# Shaping an antibody against KhpA

A phenylalanine sits on a loop just past a helix, flanked by lysine and arginine side chains. It belongs to our target, the bacterial RNA-binding protein KhpA, and our starting antibody Fv gathers around it. All the structures and binding effects here are model predictions, and experiments might disagree.

The target: MTNETPVYQKVLEEILRSLVNHPDNIVVTRRVDEMGVLLSIKLHPQDMALVIGRNGENINAIKKIVKAIGKRHFARVNIKVEEPTNLEKQTSLLKSEEIIKKLKEEA

The starting antibody: VH: EVQLVESGGGLVQPGGSLRLSCAASGYTISDYVNNWVRQAPGKGLEWVGMINDDWGPIRYNQKFKDRFTISVDKSKNTLYLQMNSLRAEDTAVYYCARDASFLYLLGIGYWGQGTLVTVSS VL: DIQMTQSPSSLSASVGDRVTITCRASKTDYSIYAWYQQKPGKAPKLLIYSTSKLQSGVPSRFSGSGSGTDFTLTISSLQPEDFATYYCQQSNELSVTFGQGTKVEIK

The predicted pose of the binder on its target:
Amino acid sequence: MTNETPVYQKVLEEILRSLVNHPDNIVVTRRVDEMGVLLSIKLHPQDMALVIGRNGENINAIKKIVKAIGKRHFARVNIKVEEPTNLEKQTSLLKSEEIIKKLKEEA
Amino acid sequence: EVQLVESGGGLVQPGGSLRLSCAASGYTISDYVNNWVRQAPGKGLEWVGMINDDWGPIRYNQKFKDRFTISVDKSKNTLYLQMNSLRAEDTAVYYCARDASFLYLLGIGYWGQGTLVTVSS
Amino acid sequence: DIQMTQSPSSLSASVGDRVTITCRASKTDYSIYAWYQQKPGKAPKLLIYSTSKLQSGVPSRFSGSGSGTDFTLTISSLQPEDFATYYCQQSNELSVTFGQGTKVEIK
């Protein structure tokens, strides 16, 4: 058996790609330990709110579905969304400010 | 208290069939991954397969997938191993066994005492 | 299809000895590892799960370690009740594989 991506991870990735504005920034990693399978999600910082949703409603629904699929595949799946690093947050803000500055200069 | 009791072993001729039962108590069988493991006399442990619930996925050691079938009856809280086309090399003690916790794949924590299957002309 | 190779096949030791048994996996494929003890005529008993975690009720003289594909069970001070056969085991979402066993005998 190869290290092929399992169905529960493929489903998670497709849901995420359908929800976000920056699908090419999605990274899902899989690790296994005594707590089961951990899927860690990295997103573009601007997509965090889209995936989490109001009061966590979106991420909780995603977790429920993916965990149910995991049970069908001999996996106890846990999911976390990684917080952007301070550098990633700063880079995103600087890029946005740079664009606004360029727009002002062109006006 | 978790207990697993195998039954149904015995003497069978090559080419024959046999169904082993494993009565589980102290837990609901469909809440955990349950396994069959065998051990030929004087040999090591060999995993036969596992099942997650009575309507869920089953994994087999590929050596047995064409001849052995694992199933669960929730109403009897019982695990089964149907063995067909038996061969002399299938002679072994067969254990039913439950994973240690609901956290899948952590190891097989509860074992029955085993039932002996002898395949001999 | 992951093979588990134990070393040695057997060993002789005295009460109080430090005993080390090794196990090598042919590859890792999101696998988790365990160790079992089996006495003649008895079912196996889980000792160590997740490479190094001690199962409840197992004496602290037993320990597990390892990384990658190389794993070790250690008994720090062998006791009379520890003369048995020991098995390593890997499991993943697809299968469970046992090592061939190591018999620990009285010297």
């Amino acid at each position: 058996m190869t290290n092929e991506t399992p169905v529960y991870q493929k489903v998670l990735e497709e849901i995420l790609r359908s929800l976000v504005n920056h699908p090419d920034n999605i990274v899902v990693t899989r690790r296994v330990d005594e707590m089961g399978v951990l899927l860690s999600i990295k997103l573009h910082p601007q997509d965090m709110a889209l995936v989490i949703g109001r009061n966590g409603e979106n991420i909780n629904a995603i977790k429920k579905i993916v965990k149910a699929i995991g049970k069908r595949h001999f996996a106890r799946v846990n999911i976390k969304v990684e917080e952007p690093t301070n550098l990633e947050k700063q880079t995103s803000l600087l890029k946005s400010e740079e664009i606004i500055k360029k727009l002002k200069e062109e006006a | 208290e978790v207990q697993l009791v195998e039954s149904g072993g015995g003497l069978v001729q090559p080419g024959g069939s046999l169904r082993l039962s494993c009565a589980a108590s102290g837990y609901t069988i469909s809440d955990y991954v349950n396994n069959w493991v065998r051990q030929a006399p004087g040999k090591g442990l060999e995993w036969v397969g596992m099942i997650n619930d009575d309507w869920g996925p089953i994994r087999y050691n590929q050596k047995f997938k064409d001849r052995f079938t694992i199933s669960v009856d929730k109403s009897k809280n019982t695990l089964y191993l149907q063995m067909n086309s038996l061969r002399a090399e299938d002679t072994a003690v067969y254990y039913c066994a439950r994973d240690a916790s609901f956290l899948y794949l952590l190891g097989i924590g509860y074992w029955g005492q085993g039932t002996l299957v002898t395949v001999s002309s | 299809d992951i093979q588990m190779t134990q070393s040695p096949s057997s060993l002789s030791a005295s009460v109080g000895d430090r005993v080390t048994i090794t196990c090598r996996a042919s590859k890792t494929d999101y696998s988790i590892y365990a160790w079992y003890q089996q006495k003649p005529g008895k079912a196996p008993k889980l000792l160590i799960y997740s490479t190094s975690k001690l199962q409840s009720g197992v004496p602290s003289r037993f320990s597990g370690s390892g990384s990658g594909t190389d794993f070790t069970l250690t008994i720090s001070s062998l006791q009379p009740e520890d003369f048995a056969t020991y098995y390593c085991q890997q499991s993943n979402e697809l299968s469970v594989t046992f090592g061939q066993g190591t018999k620990v005998e009285i010297k």

Numbering runs sequentially along each chain. Antibody residues are marked heavy or light, and each round is compared with the reference, the best design so far.

## 1. Heavy N52Y + G56E + P57I

We begin in CDR-H2. Heavy Asn52 hydrogen-bonds to the target's Lys71 backbone and touches that phenylalanine, Phe74. Heavy Gly56 grazes target Arg72, and heavy Pro57 rests on Arg72 and Phe74.

Together, these mutations give a far worse predicted binder, with no reliable pose. Each adds bulk, so crowding is plausible.

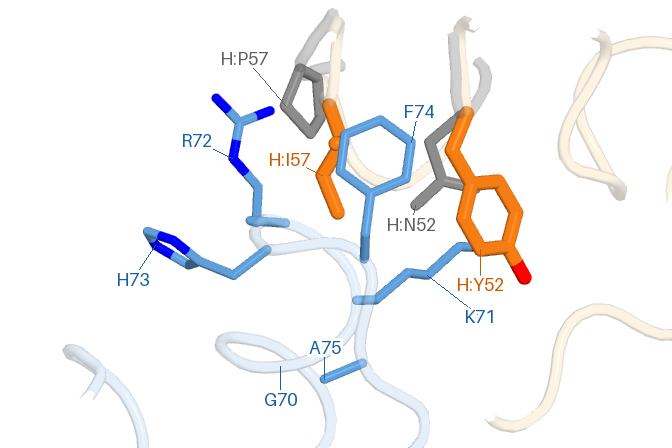
Heavy P57I + N52Y laid onto the earlier pose near target Lys71, Arg72 and Phe74, with old side chains gray, new ones orange and the target blue. Throughout, dashed lines are the polar contacts of just the one model drawn; a bond that most other predictions lack is treated as absent in the text.

## 2. Heavy L103I + light Y30P

Heavy Leu103, in CDR-H3, lies against target Met35 and Arg76. Light Tyr30, in CDR-L1, covers target Arg30 and Val32.

It seems this variant binds much less strongly in the model, which cannot place it confidently. Losing the tyrosine ring may matter, though either mutation could be responsible.

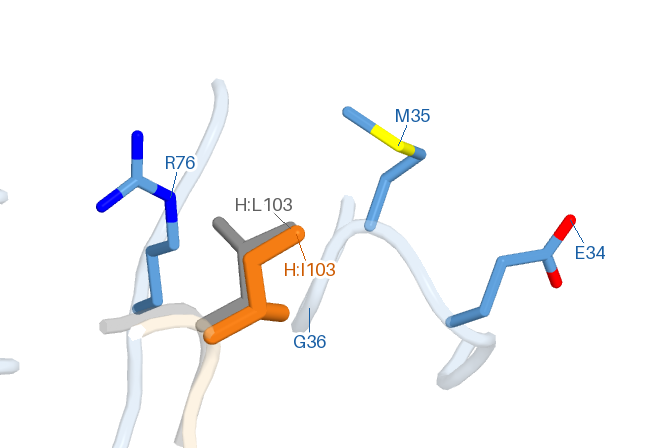
Heavy L103I beside target Met35 and Arg76.

## 3. Heavy R59K + light Y30A

Heavy Arg59 leans on target Phe74, and light Tyr30 again gives up its ring.

This pair of CDR mutations greatly weakens predicted binding, leaving the pose uncertain. Suspicion of the missing ring grows, but lysine also lacks arginine's flat surface for packing.

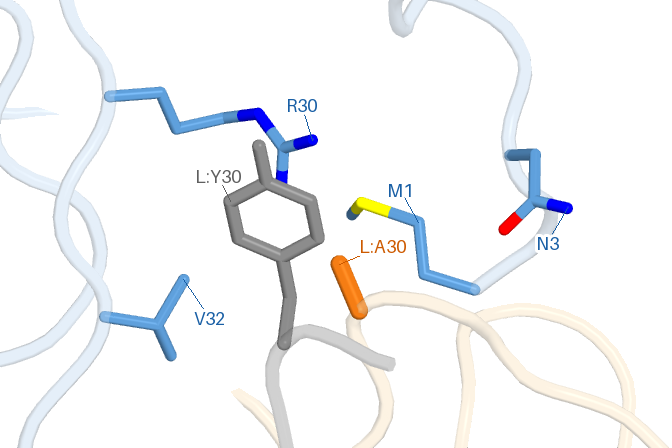
Light Y30A near target Arg30 and Val32.

## 4. Heavy A100F

Heavy Ala100, in CDR-H3, makes no lasting contact with the target.

The predicted outcome is an improvement, and this becomes our reference. The phenylalanine makes no lasting contact either, while heavy Tyr104 leaves target Phe74 and Ala75. The contacts do not explain the gain.

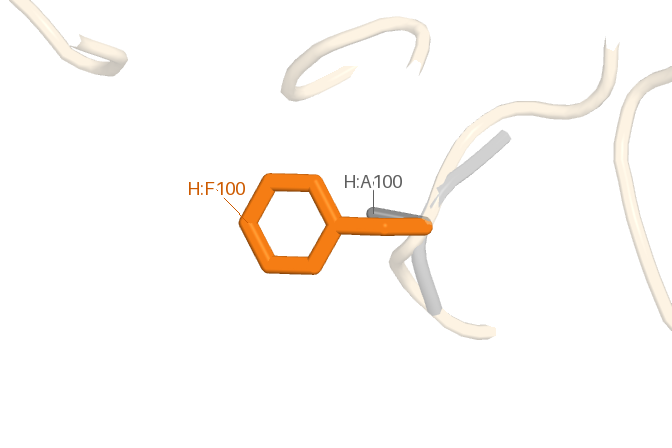
Heavy A100F, with no target residue close enough to draw.

## 5. Heavy V33M + light D29N

Heavy Val33, in CDR-H1, touches target Phe74, while light Asp29 meets target Thr2.

We get a far worse predicted binder, without a dependable pose. Methionine may be too long beside Phe74, or the lost negative charge may matter.

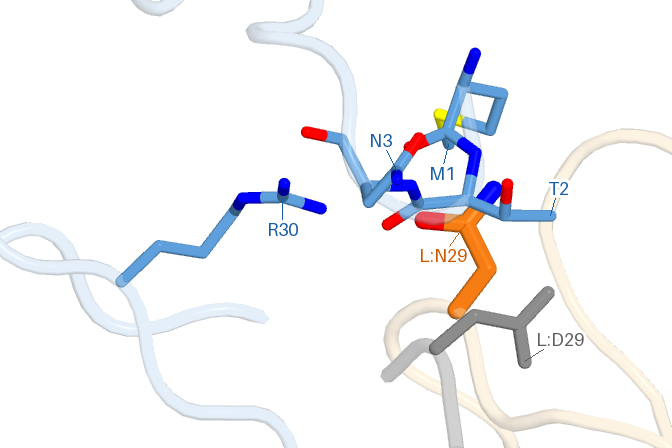
Light D29N laid onto the earlier pose near target Thr2 and Asn3.

## 6. Heavy N52G + G56V

In this reference, heavy Asn52 only brushes target Phe74, and heavy Gly56 only brushes target Arg72.

The variant seems to bind far more weakly in the model, and no clear pose emerges. Such faint contacts explain little, so perhaps these residues maintain the shape of CDR-H2.

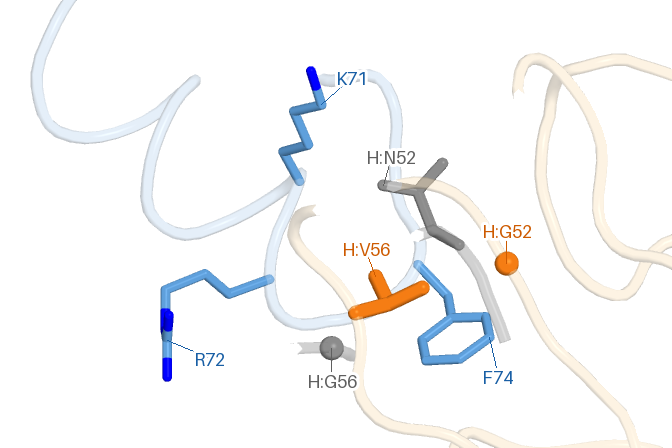
Heavy G56V + N52G near target Arg72 and Phe74.

## 7. Heavy N52R

Now heavy Asn52, at the edge of target Phe74, changes alone.

This CDR-H2 mutation sharply weakens predicted binding, and the pose is unresolved. Larger and smaller replacements have all accompanied losses, suggesting that asparagine's compact, neutral amide suits the spot.

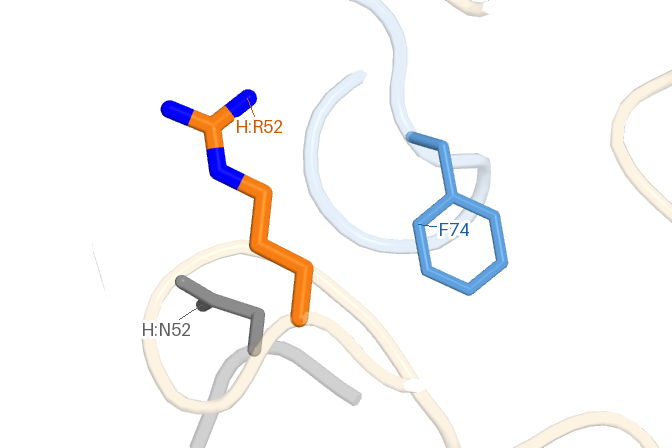
Heavy N52R beside target Phe74.

## 8. Heavy P57W + L103G

Heavy Pro57 sits against target Arg72 and Phe74, while heavy Leu103 now just reaches target Lys71.

The predicted outcome is a loss, with no trustworthy pose. Tryptophan may be too large, or glycine may loosen CDR-H3; this round cannot tell us which.

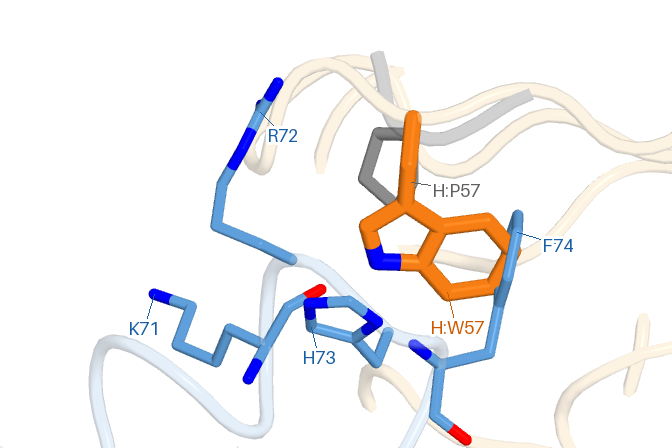
Heavy P57W laid onto the earlier pose near target Arg72 and Phe74.

## 9. Heavy Y104D + light S50K

Heavy Tyr104 lies on target Gly36 and Arg76, and light Ser50, in CDR-L2, skims target Glu34.

The result: a far worse predicted binder, with no settled pose. Both new charges look complementary to their neighbors, but apparently cannot make up for what is removed, perhaps chiefly the ring.

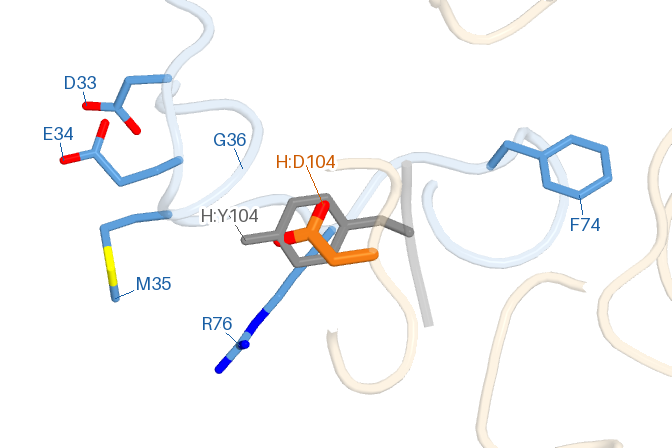
Heavy Y104D laid onto the earlier pose near target Gly36 and Arg76.

## 10. Heavy P57A + L103G

We return to heavy Pro57, on target Arg72 and Phe74, and heavy Leu103, grazing target Lys71.

It seems this variant binds more strongly in the model, so it becomes the reference. The pose shifts. Heavy Ala57 keeps proline's contacts, heavy Gly103 forms backbone-to-backbone hydrogen bonds with target Glu34 and Arg76, and heavy Trp55 settles onto target Lys71, Phe74 and Ala75. Heavy Tyr104 leaves target Gly36 and Arg76.

Glycine probably lets the backbones approach. Only heavy position 57 differs from round 8, so alanine suits it better than tryptophan, presumably because space is tight.

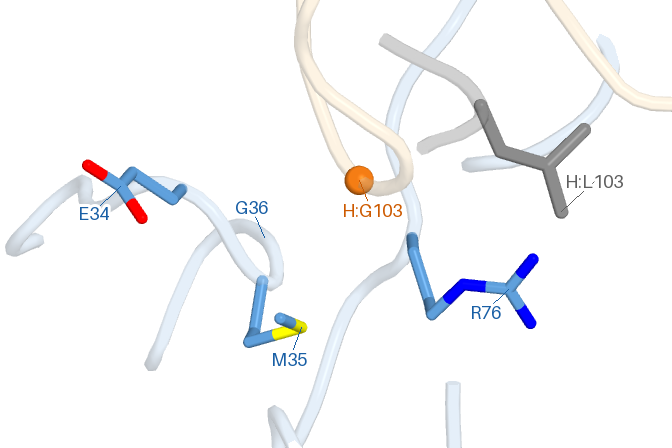
Heavy L103G near target Glu34 and Arg76, with the old binder laid onto the new pose.

## 11. Heavy L105P

Heavy Leu105 presses against target Phe74.

This CDR-H3 mutation weakens predicted binding. Proline hardly reaches Phe74, heavy Asn52 loses it too, and heavy Gly56 loses its backbone hydrogen bond to target Arg72. New contacts with target Lys71 and Glu34 apparently cannot offset the looser grip.

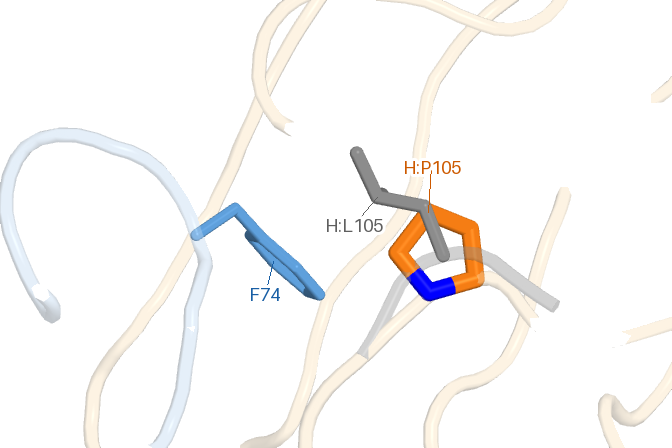
Heavy L105P beside target Phe74.

## 12. Heavy I51V + W55Y

Heavy Ile51 scarcely touches target Phe74, whereas heavy Trp55 spans target Lys71, Phe74, Ala75 and Arg76.

The predicted outcome is a loss. Valine remains peripheral. Tyrosine keeps Lys71 and gains a backbone hydrogen bond to target Arg72, but abandons the rest, and CDR-H3 loses hydrogen bonds to target Glu34. The smaller ring is the likelier cause.

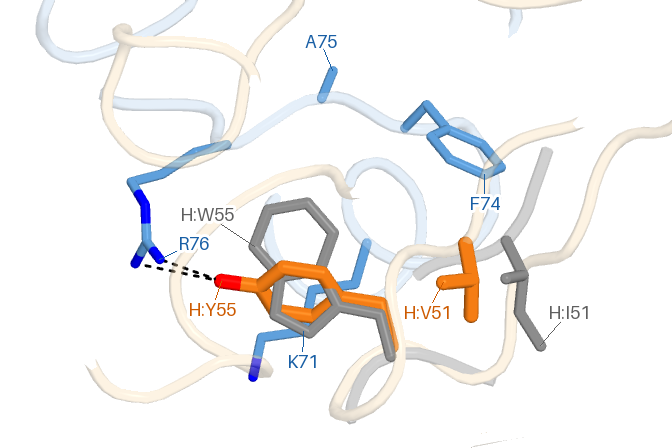
Heavy W55Y + I51V near target Lys71, Phe74, Ala75 and Arg76.

## 13. Heavy N52D + W55E

Heavy Asn52 touches target Phe74, and heavy Trp55 covers the surrounding basic patch.

Two acids here make a far worse predicted binder. Heavy Asp52 does form a salt bridge with target Arg76, but heavy Glu55, like the tyrosine, loses target Phe74, Ala75 and Arg76. Broad packing seems worth more here than matching charges.

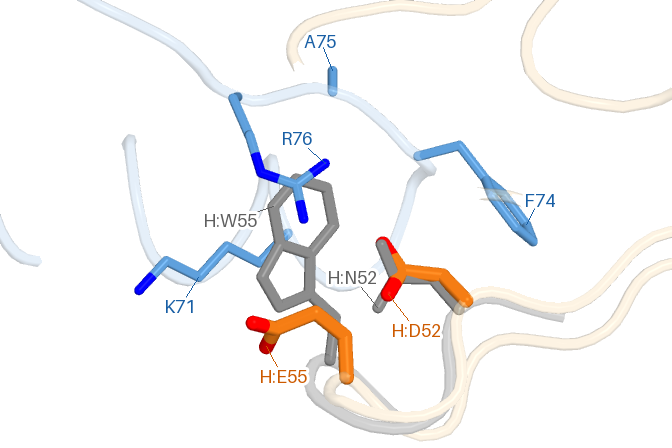
Heavy W55E + N52D near target Lys71, Phe74 and Arg76.

## 14. Heavy A57Y + light Y30P + Y49F

Heavy Ala57 contacts target Arg72 and Phe74. Light Tyr30 lies along target Glu4, Thr5, Pro6 and Arg30, and light Tyr49, in the framework, hydrogen-bonds to target Glu34.

This variant seems to bind much less strongly in the model, with no convincing pose. Added bulk, a lost ring and a lost hydroxyl could each contribute.

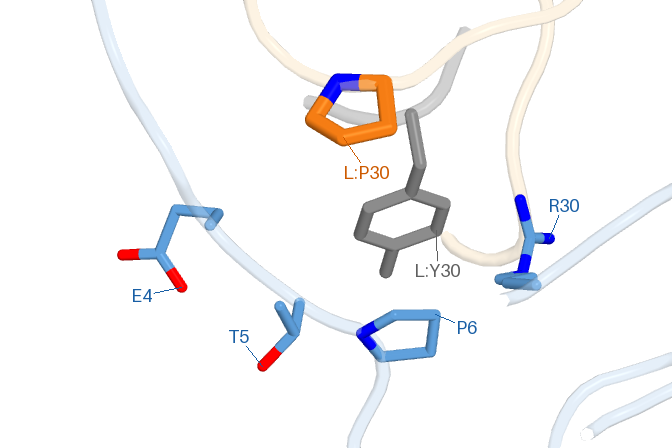
Light Y30P laid onto the earlier pose near target Glu4, Thr5, Pro6 and Arg30.

## 15. Light E93I

Light Glu93, in CDR-L3, hydrogen-bonds to target Tyr8, touches target His73 and forms a salt bridge with target Arg30.

This mutation severely weakens predicted binding, leaving no credible pose. Isoleucine can supply neither polar interaction, which probably explains the loss.

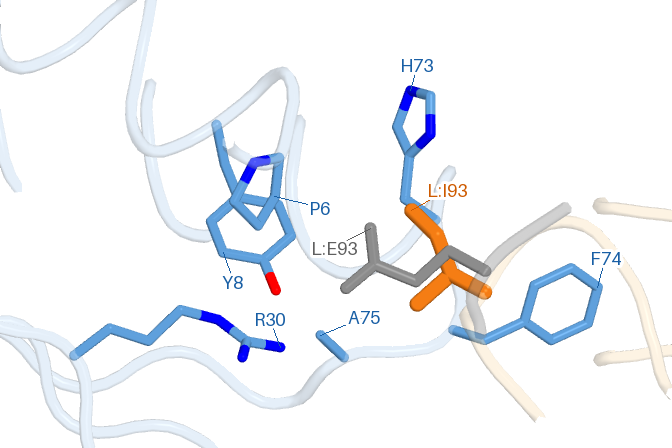
Light E93I laid onto the earlier pose near target Tyr8, Arg30 and His73.

## 16. Heavy F102P + L105P + light I32Q

Heavy Phe102 rests on target Arg76, heavy Leu105 on target Phe74, and light Ile32 on target Val32.

The predicted outcome is an improvement, and we carry all three mutations forward. Heavy Pro102 just grazes target Glu34, heavy Pro105 packs against Phe74, and light Gln32 keeps Val32. Light Lys27 gains contact with target Asn3, and light Thr28 pairs its backbone with target Met1.

Remember that heavy L105P loses on its own. Its partners may reshape the loops so that proline fits, but we cannot apportion the credit.

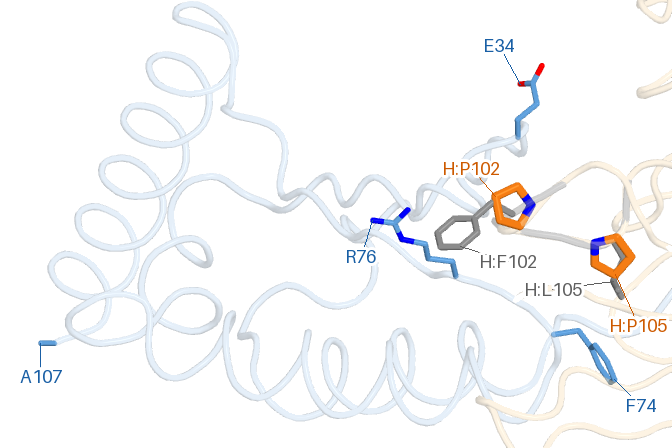
Heavy F102P + L105P near target Glu34, Phe74 and Arg76.

## 17. Heavy Y104D + light T28S

Heavy Tyr104 now hydrogen-bonds to target Arg30 and nestles against target Val32, Val37 and Ala75. Light Thr28 makes backbone hydrogen bonds with target Met1 and Asn3.

This pair gives a far worse predicted binder. Heavy Asp104 gains a salt bridge with target Arg76, but heavy Gly103 loses its backbone bond there, and light Ser28 barely reaches Asn3. As in round 9, a charge seems a poor trade for the ring, though neither round isolates it.

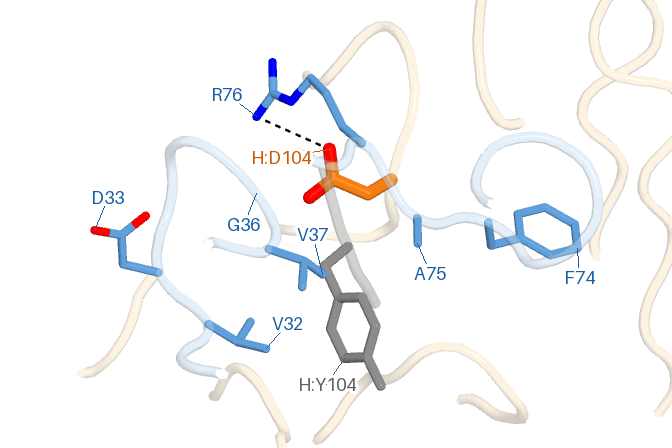
Heavy Y104D near target Val32, Val37, Ala75 and Arg76.

## What the predictions favor

Our best design comes from round 16 and carries heavy P57A + A100F + F102P + L103G + L105P and light I32Q. It is predicted to bind far better than the start, with a confidently modelled interface.

Its sequence: VH: EVQLVESGGGLVQPGGSLRLSCAASGYTISDYVNNWVRQAPGKGLEWVGMINDDWGAIRYNQKFKDRFTISVDKSKNTLYLQMNSLRAEDTAVYYCARDFSPGYPLGIGYWGQGTLVTVSS VL: DIQMTQSPSSLSASVGDRVTITCRASKTDYSQYAWYQQKPGKAPKLLIYSTSKLQSGVPSRFSGSGSGTDFTLTISSLQPEDFATYYCQQSNELSVTFGQGTKVEIK

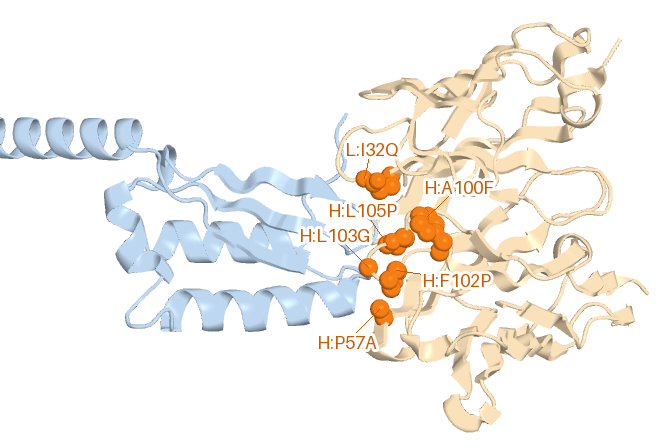
The final complex, with the target pale blue, the binder pale orange and side chains that differ from the start as orange spheres.

The predictions favor enclosing target Phe74 with heavy Val33, Met50, Asn52, Arg59 and Pro105, alongside a broad tryptophan at heavy 55 and small residues at heavy 56 and 57. In CDR-H3, they favor phenylalanine at 100, glycine at 103 for backbone pairing with target Glu34 and Arg76, and tyrosine at 104 against target Val32 and Val37.

On the light chain, they favor Thr28 and Tyr30 along the target's N-terminus, Tyr49 bonding to target Glu34, and an acid at 93 for target Tyr8 and Arg30. They argue against bulk at heavy 57, against replacing heavy Asn52, and against trading well-packed aromatic rings for charges, however inviting the target's basic residues look.